# A helical minibinder at the surface of a YCII-related protein

The target is a bacterial YCII-related domain-containing protein, and the sequence used here may represent a single domain of it.

Target sequence: MQYLLLCCFDEERWANLPESRRDEIMRQYGAWKQEITQSGQYRAGAKLQPTSSATTIRARHGKPTLTDGPFAETKEQLGGYHLIECQDLDEALAVARRIPTLDAGGVIEVRPLDPTM

The binding site is largely helical. It runs from target Glu19, Arg22 and Asp23, through Met26, Arg27, Tyr29, Gly30 and Ala31, to Lys33, Gln34, Thr37 and Gln38. Lys47 on a strand and Gln49 in a loop complete it.

The binder is a 94-residue miniprotein that meets this surface with its second and third helices.

Starting binder sequence: MSAKERFQRQLDRELEEFVSLMRRAGSPSSDIAQLRAMMESAADSEALAAVFLQSLEDAARYTASNGRYQELARRMLEVVERIRSLAERFFAAQ

A model of the two together, with the target as the first chain:
């Protein structure tokens, strides 16, 4: 079964971390990605640009309107995603809990894919 | 020197050129740290090399999204293609 890992972080908190701390977190993240690749669980993923590059589209009176920024006004914002193949939710949670941003205040939403997709 | 050790040294040289281009494009040191960590195991299997190559390509495309850095991004993609060729030859010989 496939799971989407939605990796979120408070962008201001990230920016305020010492550079050496960000380097260590991302070094560990690179290692994590290779570990799940070696285990055969990795399918896809990407790092997203900051929310300052986002555009939100909504329909208003039947017409699309554009606003700058993300549609969600949350403290933690989506910064990347990973698609993984796991046997069940418990395995997906075990994979996700090793993502190093969690120890620095990151948040991960784990969502199973709809099998009809 | 073993074929794998030779391949690893070739990866290291190519990655240093790639990192130099990333720095000129203003990439954060944390992006570089991630790529260096992924490179360490890239010679261990085709799957690990492929994920490493995809991450390099993603970095190049991000650089290309800023039109000011189009030439740097083009040079980064040239490095990606050299690494791809090295990996193809190494794993074909396994």
């Amino acid at each position: 079964m496939q799971y989407l890992l939605l990796c979120c972080f408070d962008e201001e908190r990230w920016a305020n971390l010492p550079e050496s701390r960000r380097d260590e977190i991302m070094r560990q993240y690179g290692a994590w990605k290779q570990e799940i690749t070696q285990s055969g669980q990795y399918r896809a993923g990407a790092k997203l640009q900051p929310t300052s590059s986002a555009t939100t589209i909504r329909a208003r009176h039947g017409k699309p309107t554009l606003t700058d920024g993300p549609f969600a006004e949350t403290k933690e914002q989506l910064g990347g995603y990973h698609l993984i193949e796991c046997q069940d939710l418990d395995e997906a949670l075990a994979v996700a809990r090793r993502i190093p941003t969690l120890d620095a205040g990151g948040v991960i939403e784990v969502r199973p894919l709809d099998p009809t997709m | 020197m073993s074929a794998k050790e030779r391949f690893q040294r070739q990866l290291d040289r190519e990655l240093e050129e790639f990192v130099s281009l990333m720095r000129r494009a203003g990439s954060p040191s944390s992006d570089i740290a991630q790529l260096r960590a992924m490179m360490e195991s890239a010679a261990d299997s085709e799957a690990l090399a492929a994920v490493f190559l995809q991450s390099l390509e993603d970095a190049a495309r991000y650089t290309a999204s800023n039109g000011r850095y189009q030439e740097l991004a083009r040079r980064m993609l040239e490095v990606v293609e050299r690494i791809r060729s090295l990996a193809e030859r190494f794993f074909a010989a396994q």

All structures and binding effects described here are computed from modelled interfaces, and none is measured. Each variant carries one edit to the binder and is compared with the incumbent, the best design up to that point.

## The middle of the second helix

The first variant, A37L, has a far lower predicted affinity than the starting design. Binder Ala37 rests against target Arg27 and Gly30, and with leucine in its place the model finds no reliable arrangement of the complex. There are therefore no new contacts to interpret. Since glycine has no side chain and lets a neighbouring helix come very close, a reasonable inference is that alanine fits a space too shallow for leucine.

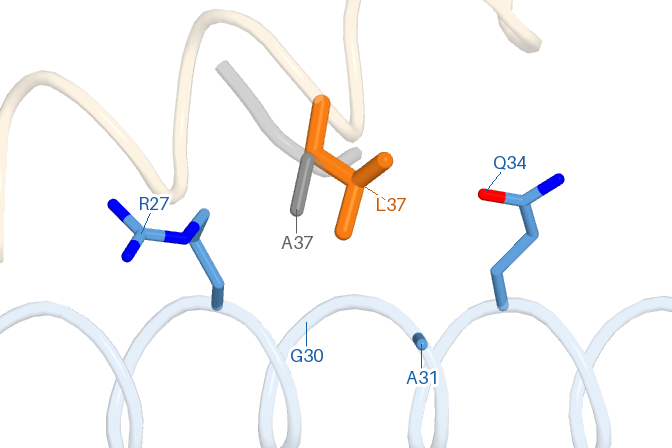
The A37L edit beside target Arg27, Gly30, Ala31 and Gln34, with the old side chain in gray, the new one in orange and target residues in blue. The close-ups each come from a single predicted structure, whose polar contacts are dashed; the description keeps to bonds found in a majority of the models.

With Q34F, predicted affinity is far higher, and this variant becomes the incumbent. The binder's original Gln34 lies against target Met26 alone, whereas phenylalanine covers Met26, Tyr29 and Gly30. Elsewhere, binder Ala33 comes into contact with target Arg27, and binder Ser41 loses its hydrogen bond to target Gln34. A methionine, an aromatic ring and the exposed backbone of a glycine offer a largely nonpolar surface, which a flat ring probably buries better than a flexible, polar amide can.

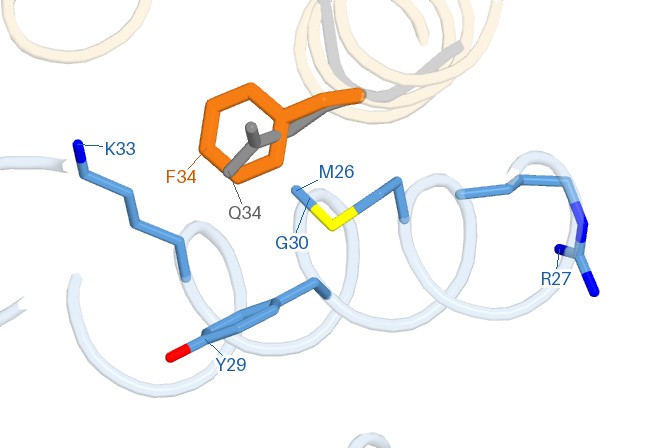
The Q34F edit with target Met26, Arg27, Tyr29, Gly30 and Lys33.

## The start of the second helix

S29G leaves the binder much less likely to bind, by the model. Binder Ser29 forms hydrogen bonds with target Glu19 and Asp23, while glycine only grazes them. Binder Ser41 recovers its bond to target Gln34, but this evidently does not compensate. A hydroxyl is a good donor for carboxylates, so its removal is the likely cost, and the flexibility of glycine may add to it.

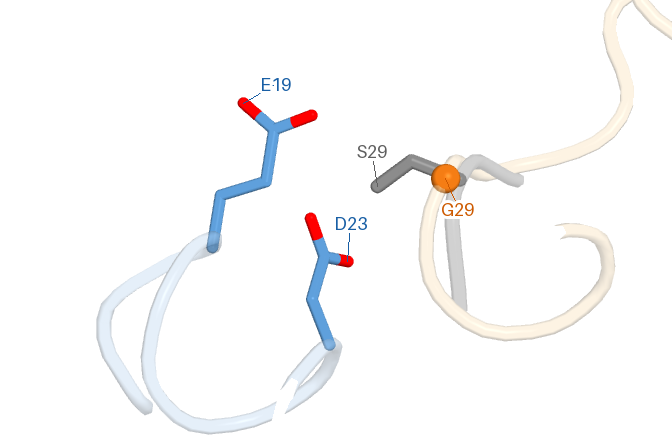
The S29G edit with target Glu19 and Asp23.

At the next position, S30L sharply lowers predicted affinity. Binder Ser30 nestles against target Arg22 and Met26 and makes a backbone hydrogen bond with Asp23. The leucine variant yields no trustworthy binding geometry, so any explanation rests on the incumbent's structure. Where the chains are close enough for a backbone bond, a bulky side chain may prevent them from seating properly.

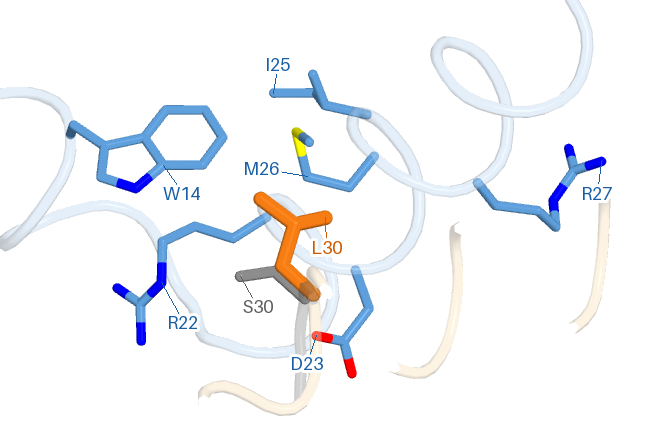
The S30L variant laid onto the earlier design's pose, with target Trp14, Arg22, Asp23, Ile25, Met26 and Arg27.

Predicted affinity is also far lower for S29V. Valine gives up the serine's hydrogen bonds to target Glu19 and Asp23 and makes only marginal contact with either. Further along the interface, the backbone hydrogen bond between binder Leu48 and target Gln34 disappears. Glycine and valine differ in size and flexibility but both lack a hydroxyl, which suggests that hydrogen bonding to the acidic pair is what matters here.

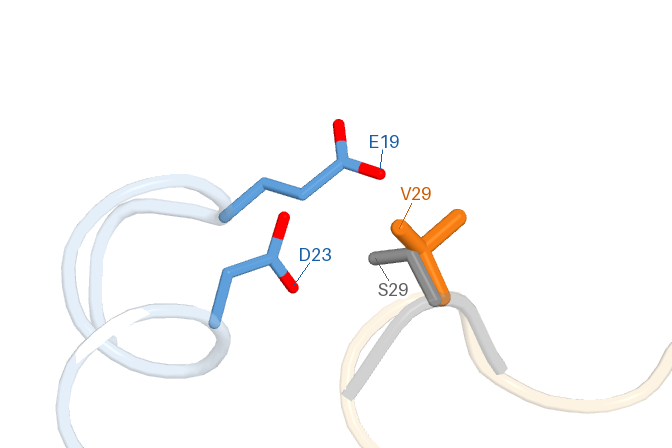
The S29V edit with target Glu19 and Asp23.

## Along the third helix

Y62G leaves predicted affinity essentially unchanged, and the incumbent is retained. Binder Tyr62 leans on Gln49 in a target loop, and glycine keeps no consistent contact with the target. That an entire aromatic side chain can be removed with so little effect suggests that this peripheral contact contributes little.

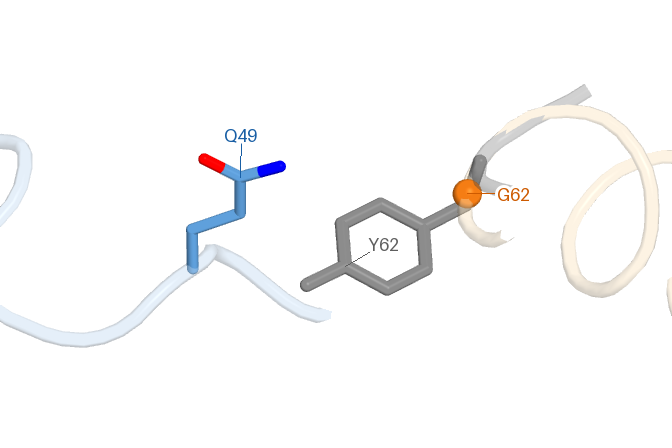
The Y62G edit with target Gln49.

By the model, L48I is far less likely to bind than the incumbent. Binder Leu48 lies against target Gln34, Thr37 and Gln38 and has a backbone hydrogen bond with that Gln34. Isoleucine touches the same residues but loses the bond.

The second helix also rearranges its contacts. Binder Ala37 and Ser41 gain backbone hydrogen bonds with target Gln34 while binder Met38 loses its own. Binder Phe34 reaches target Lys33, and binder Ala33 parts from target Arg27. Isoleucine branches nearer the backbone than leucine does, which may disturb how both helices sit, although these mixed changes do not fully explain so large a penalty.

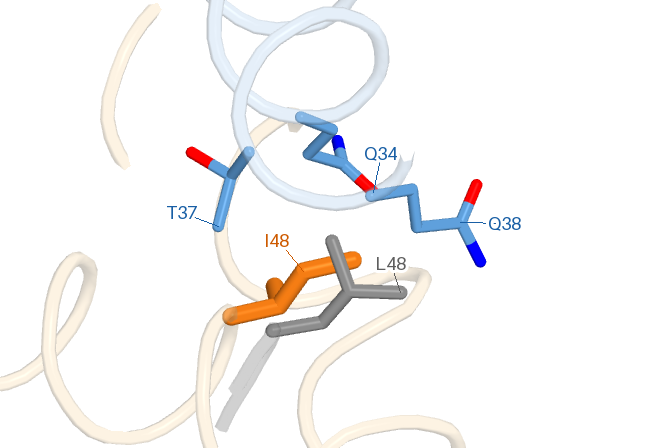
The L48I edit with target Gln34, Thr37 and Gln38.

For V51S, predicted affinity is higher, and the variant becomes the incumbent, now carrying both Q34F and V51S. Binder Val51 contacts target Lys33, Thr37 and Tyr42. Serine keeps only the Thr37 contact among these, but adds a hydrogen bond to target Gln34. This stretch of the target helix is rich in polar groups, and a small hydroxyl-bearing residue plausibly suits it better than a branched hydrocarbon, even though it covers less surface.

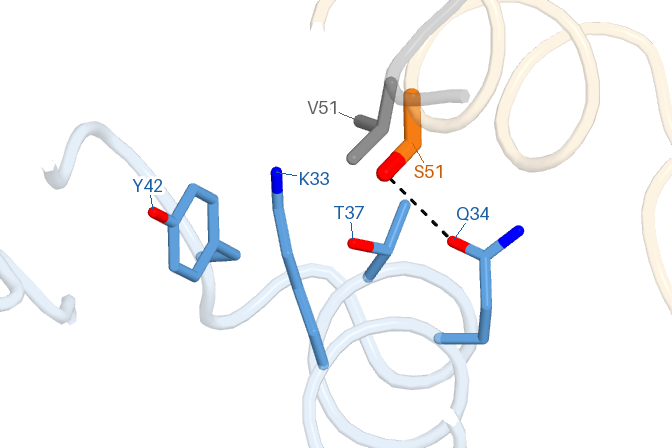
The V51S edit with target Lys33, Gln34, Thr37 and Tyr42.

L48S is about as likely to bind as the new incumbent, by the model, and is not carried forward. Serine gives up the leucine's packing but preserves the backbone hydrogen bond with target Gln34 and adds a hydrogen bond to target Gln38. Binder Ser41 now touches target Gln34, while binder Ser51 loses its bond to that residue. These gains and losses may roughly cancel. Leucine and serine both keep the backbone bond that isoleucine loses, so local geometry appears to matter more than hydrophobicity at position 48.

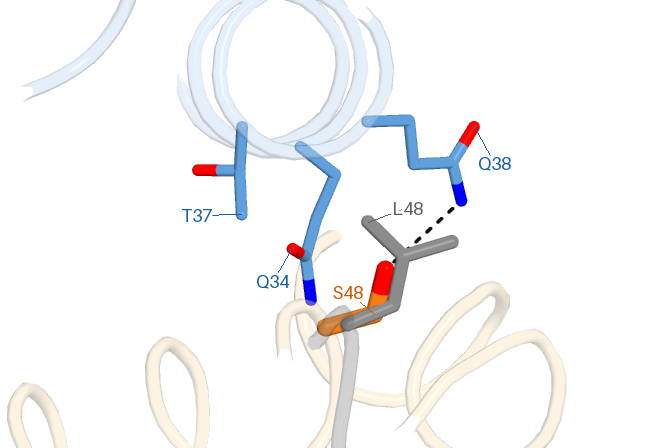
The L48S edit with target Gln34, Thr37 and Gln38.

## The central patch and the loop edge

F34Y makes no appreciable difference to predicted affinity, so phenylalanine stays. Tyrosine covers the same target residues, Met26, Tyr29 and Gly30. Nearby, target Lys33 exchanges one hydrogen-bonding partner on the binder, Ser55, for another, Ser51. The ring seems to be the useful feature, with the added hydroxyl tolerated but finding no partner on the target.

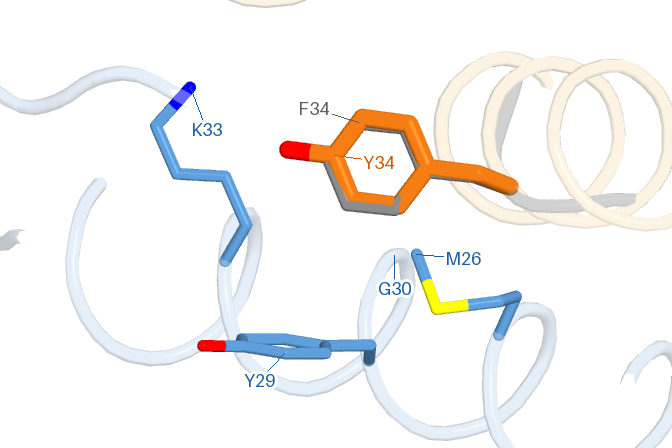
The F34Y edit with target Met26, Tyr29, Gly30 and Lys33.

Predicted affinity is likewise about the same with Y62N, and the edit is not kept. Asparagine replaces the tyrosine's packing against target Gln49 with a hydrogen bond, and binder Ser65 also bonds to that glutamine. Hydrogen bonds at an exposed edge compete with water, which may be why the new ones bring no clear benefit.

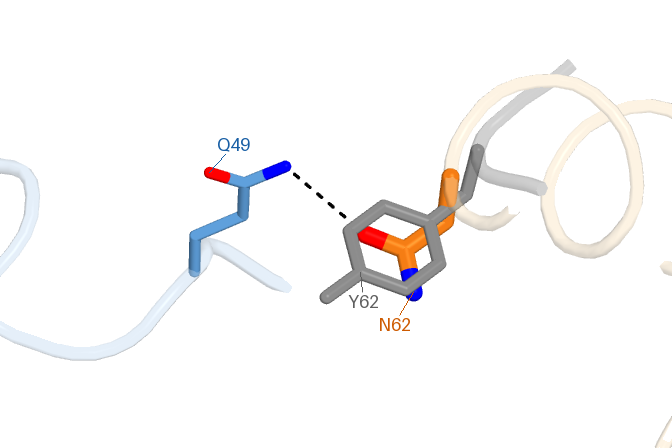
The Y62N edit with target Gln49.

A37I makes the binder less likely to bind, by the model. Isoleucine keeps the alanine's contacts with target Arg27 and Gly30 and extends to target Ala31. Binder Ser41 gains a hydrogen bond to target Gln34, but binder Ala33 loses contact with target Arg27. The penalty is milder than with leucine, yet both results fit the inference that extra bulk here hinders the close approach of the helices. Touching more of the target does not necessarily mean fitting it better.

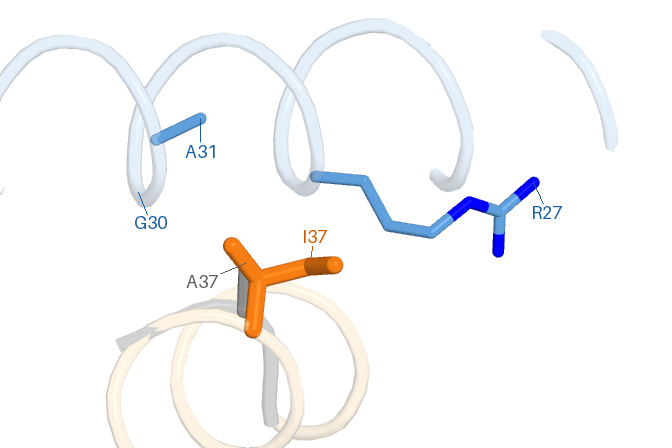
The A37I edit with target Arg27, Gly30 and Ala31.

With Y62Q, predicted affinity stays roughly level, and the incumbent stands. Glutamine merely brushes target Gln49, where tyrosine rests against it. The model thus gives similar results whether binder position 62 packs, forms a hydrogen bond or makes almost no contact.

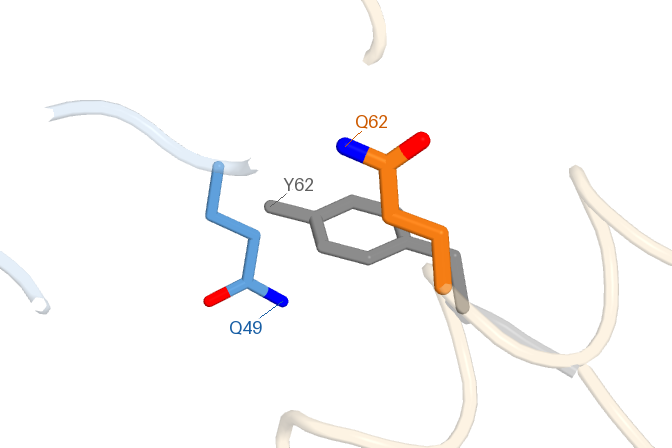
The Y62Q edit with target Gln49.

## From the flanks to the centre

The S30K variant has a lower predicted affinity than the incumbent. Lysine retains the serine's contacts with target Arg22 and Met26 and the backbone hydrogen bond with Asp23, and it also reaches target Trp14. Binder Ser45 gains a hydrogen bond to target Gln38. However, the new positive charge lies close to target Lys47, the salt-bridge partner of binder Asp31. Repulsion may contribute to the loss, but uncharged leucine fares worse still, so a preference for a small residue is the reading that fits both variants.

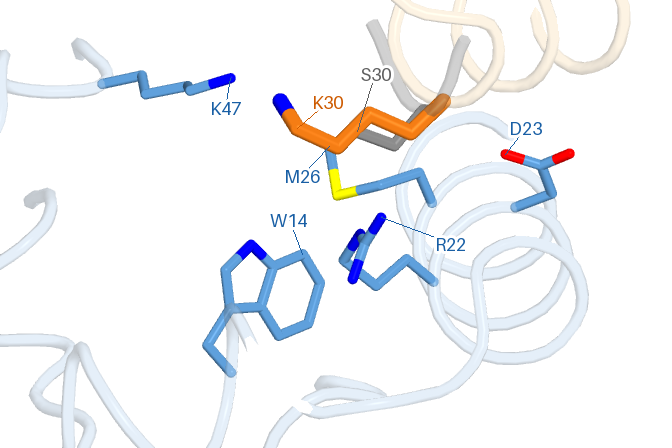
The S30K edit with target Trp14, Arg22, Asp23, Met26 and Lys47.

S65G has no evident effect on predicted affinity and is not adopted. Binder Ser65 makes only glancing contact with target Gln49, and the same is true of glycine. As at position 62, there appears to be little interaction to lose.

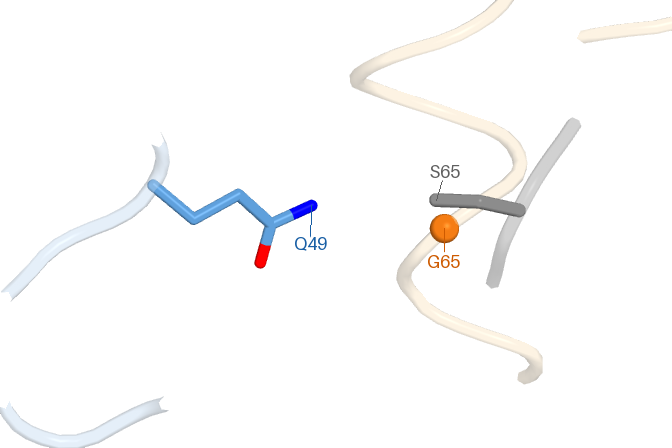
The S65G edit with target Gln49.

F34Q, which restores the starting residue, is far less likely to bind, by the model. The binder's glutamine touches only target Met26, giving up the ring's contacts with Tyr29 and Gly30. Because Ser51 is still present, the variant shows that the predicted advantage of phenylalanine holds with either valine or serine at binder position 51.

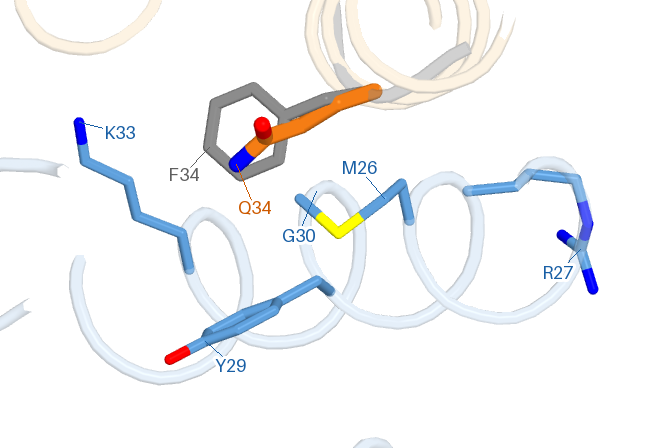
The F34Q edit with target Met26, Arg27, Tyr29, Gly30 and Lys33.

## The resulting interface

The best design overall carries Q34F and V51S. Its predicted affinity is far higher than that of the starting design, and the model is confident of its interface.

Final binder sequence: MSAKERFQRQLDRELEEFVSLMRRAGSPSSDIAFLRAMMESAADSEALAASFLQSLEDAARYTASNGRYQELARRMLEVVERIRSLAERFFAAQ

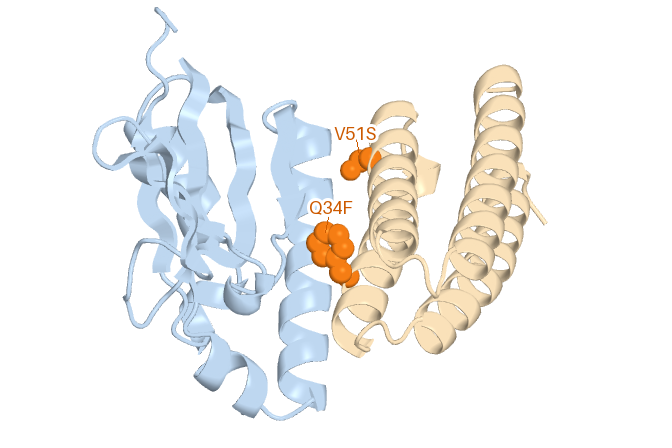
The whole final complex, with the target in pale blue, the binder in pale orange and the side chains that differ from the start as orange spheres.

Above all, the predictions favor an aromatic ring at binder position 34, laid across target Met26, Tyr29 and Gly30, with phenylalanine and tyrosine serving about equally. Around it they favor small residues: serine at 29 to bond with target Glu19 and Asp23, serine at 30 against target Arg22 and Met26, and alanine at 37 against target Arg27 and Gly30.

On the third helix, they favor serine over valine at position 51 and accept leucine or serine at 48, both near target Gln34. Binder Asp31, Ala33, Met38 and Ser55 also contact the target in the final model, but their importance is untested. Positions 62 and 65, beside target Gln49, are indifferent to the substitutions tried.

The predictions weigh against losing the ring at 34 or the hydroxyl at 29, adding bulk at 30 or 37, and placing isoleucine at 48. They may also disfavor a positive charge near target Lys47.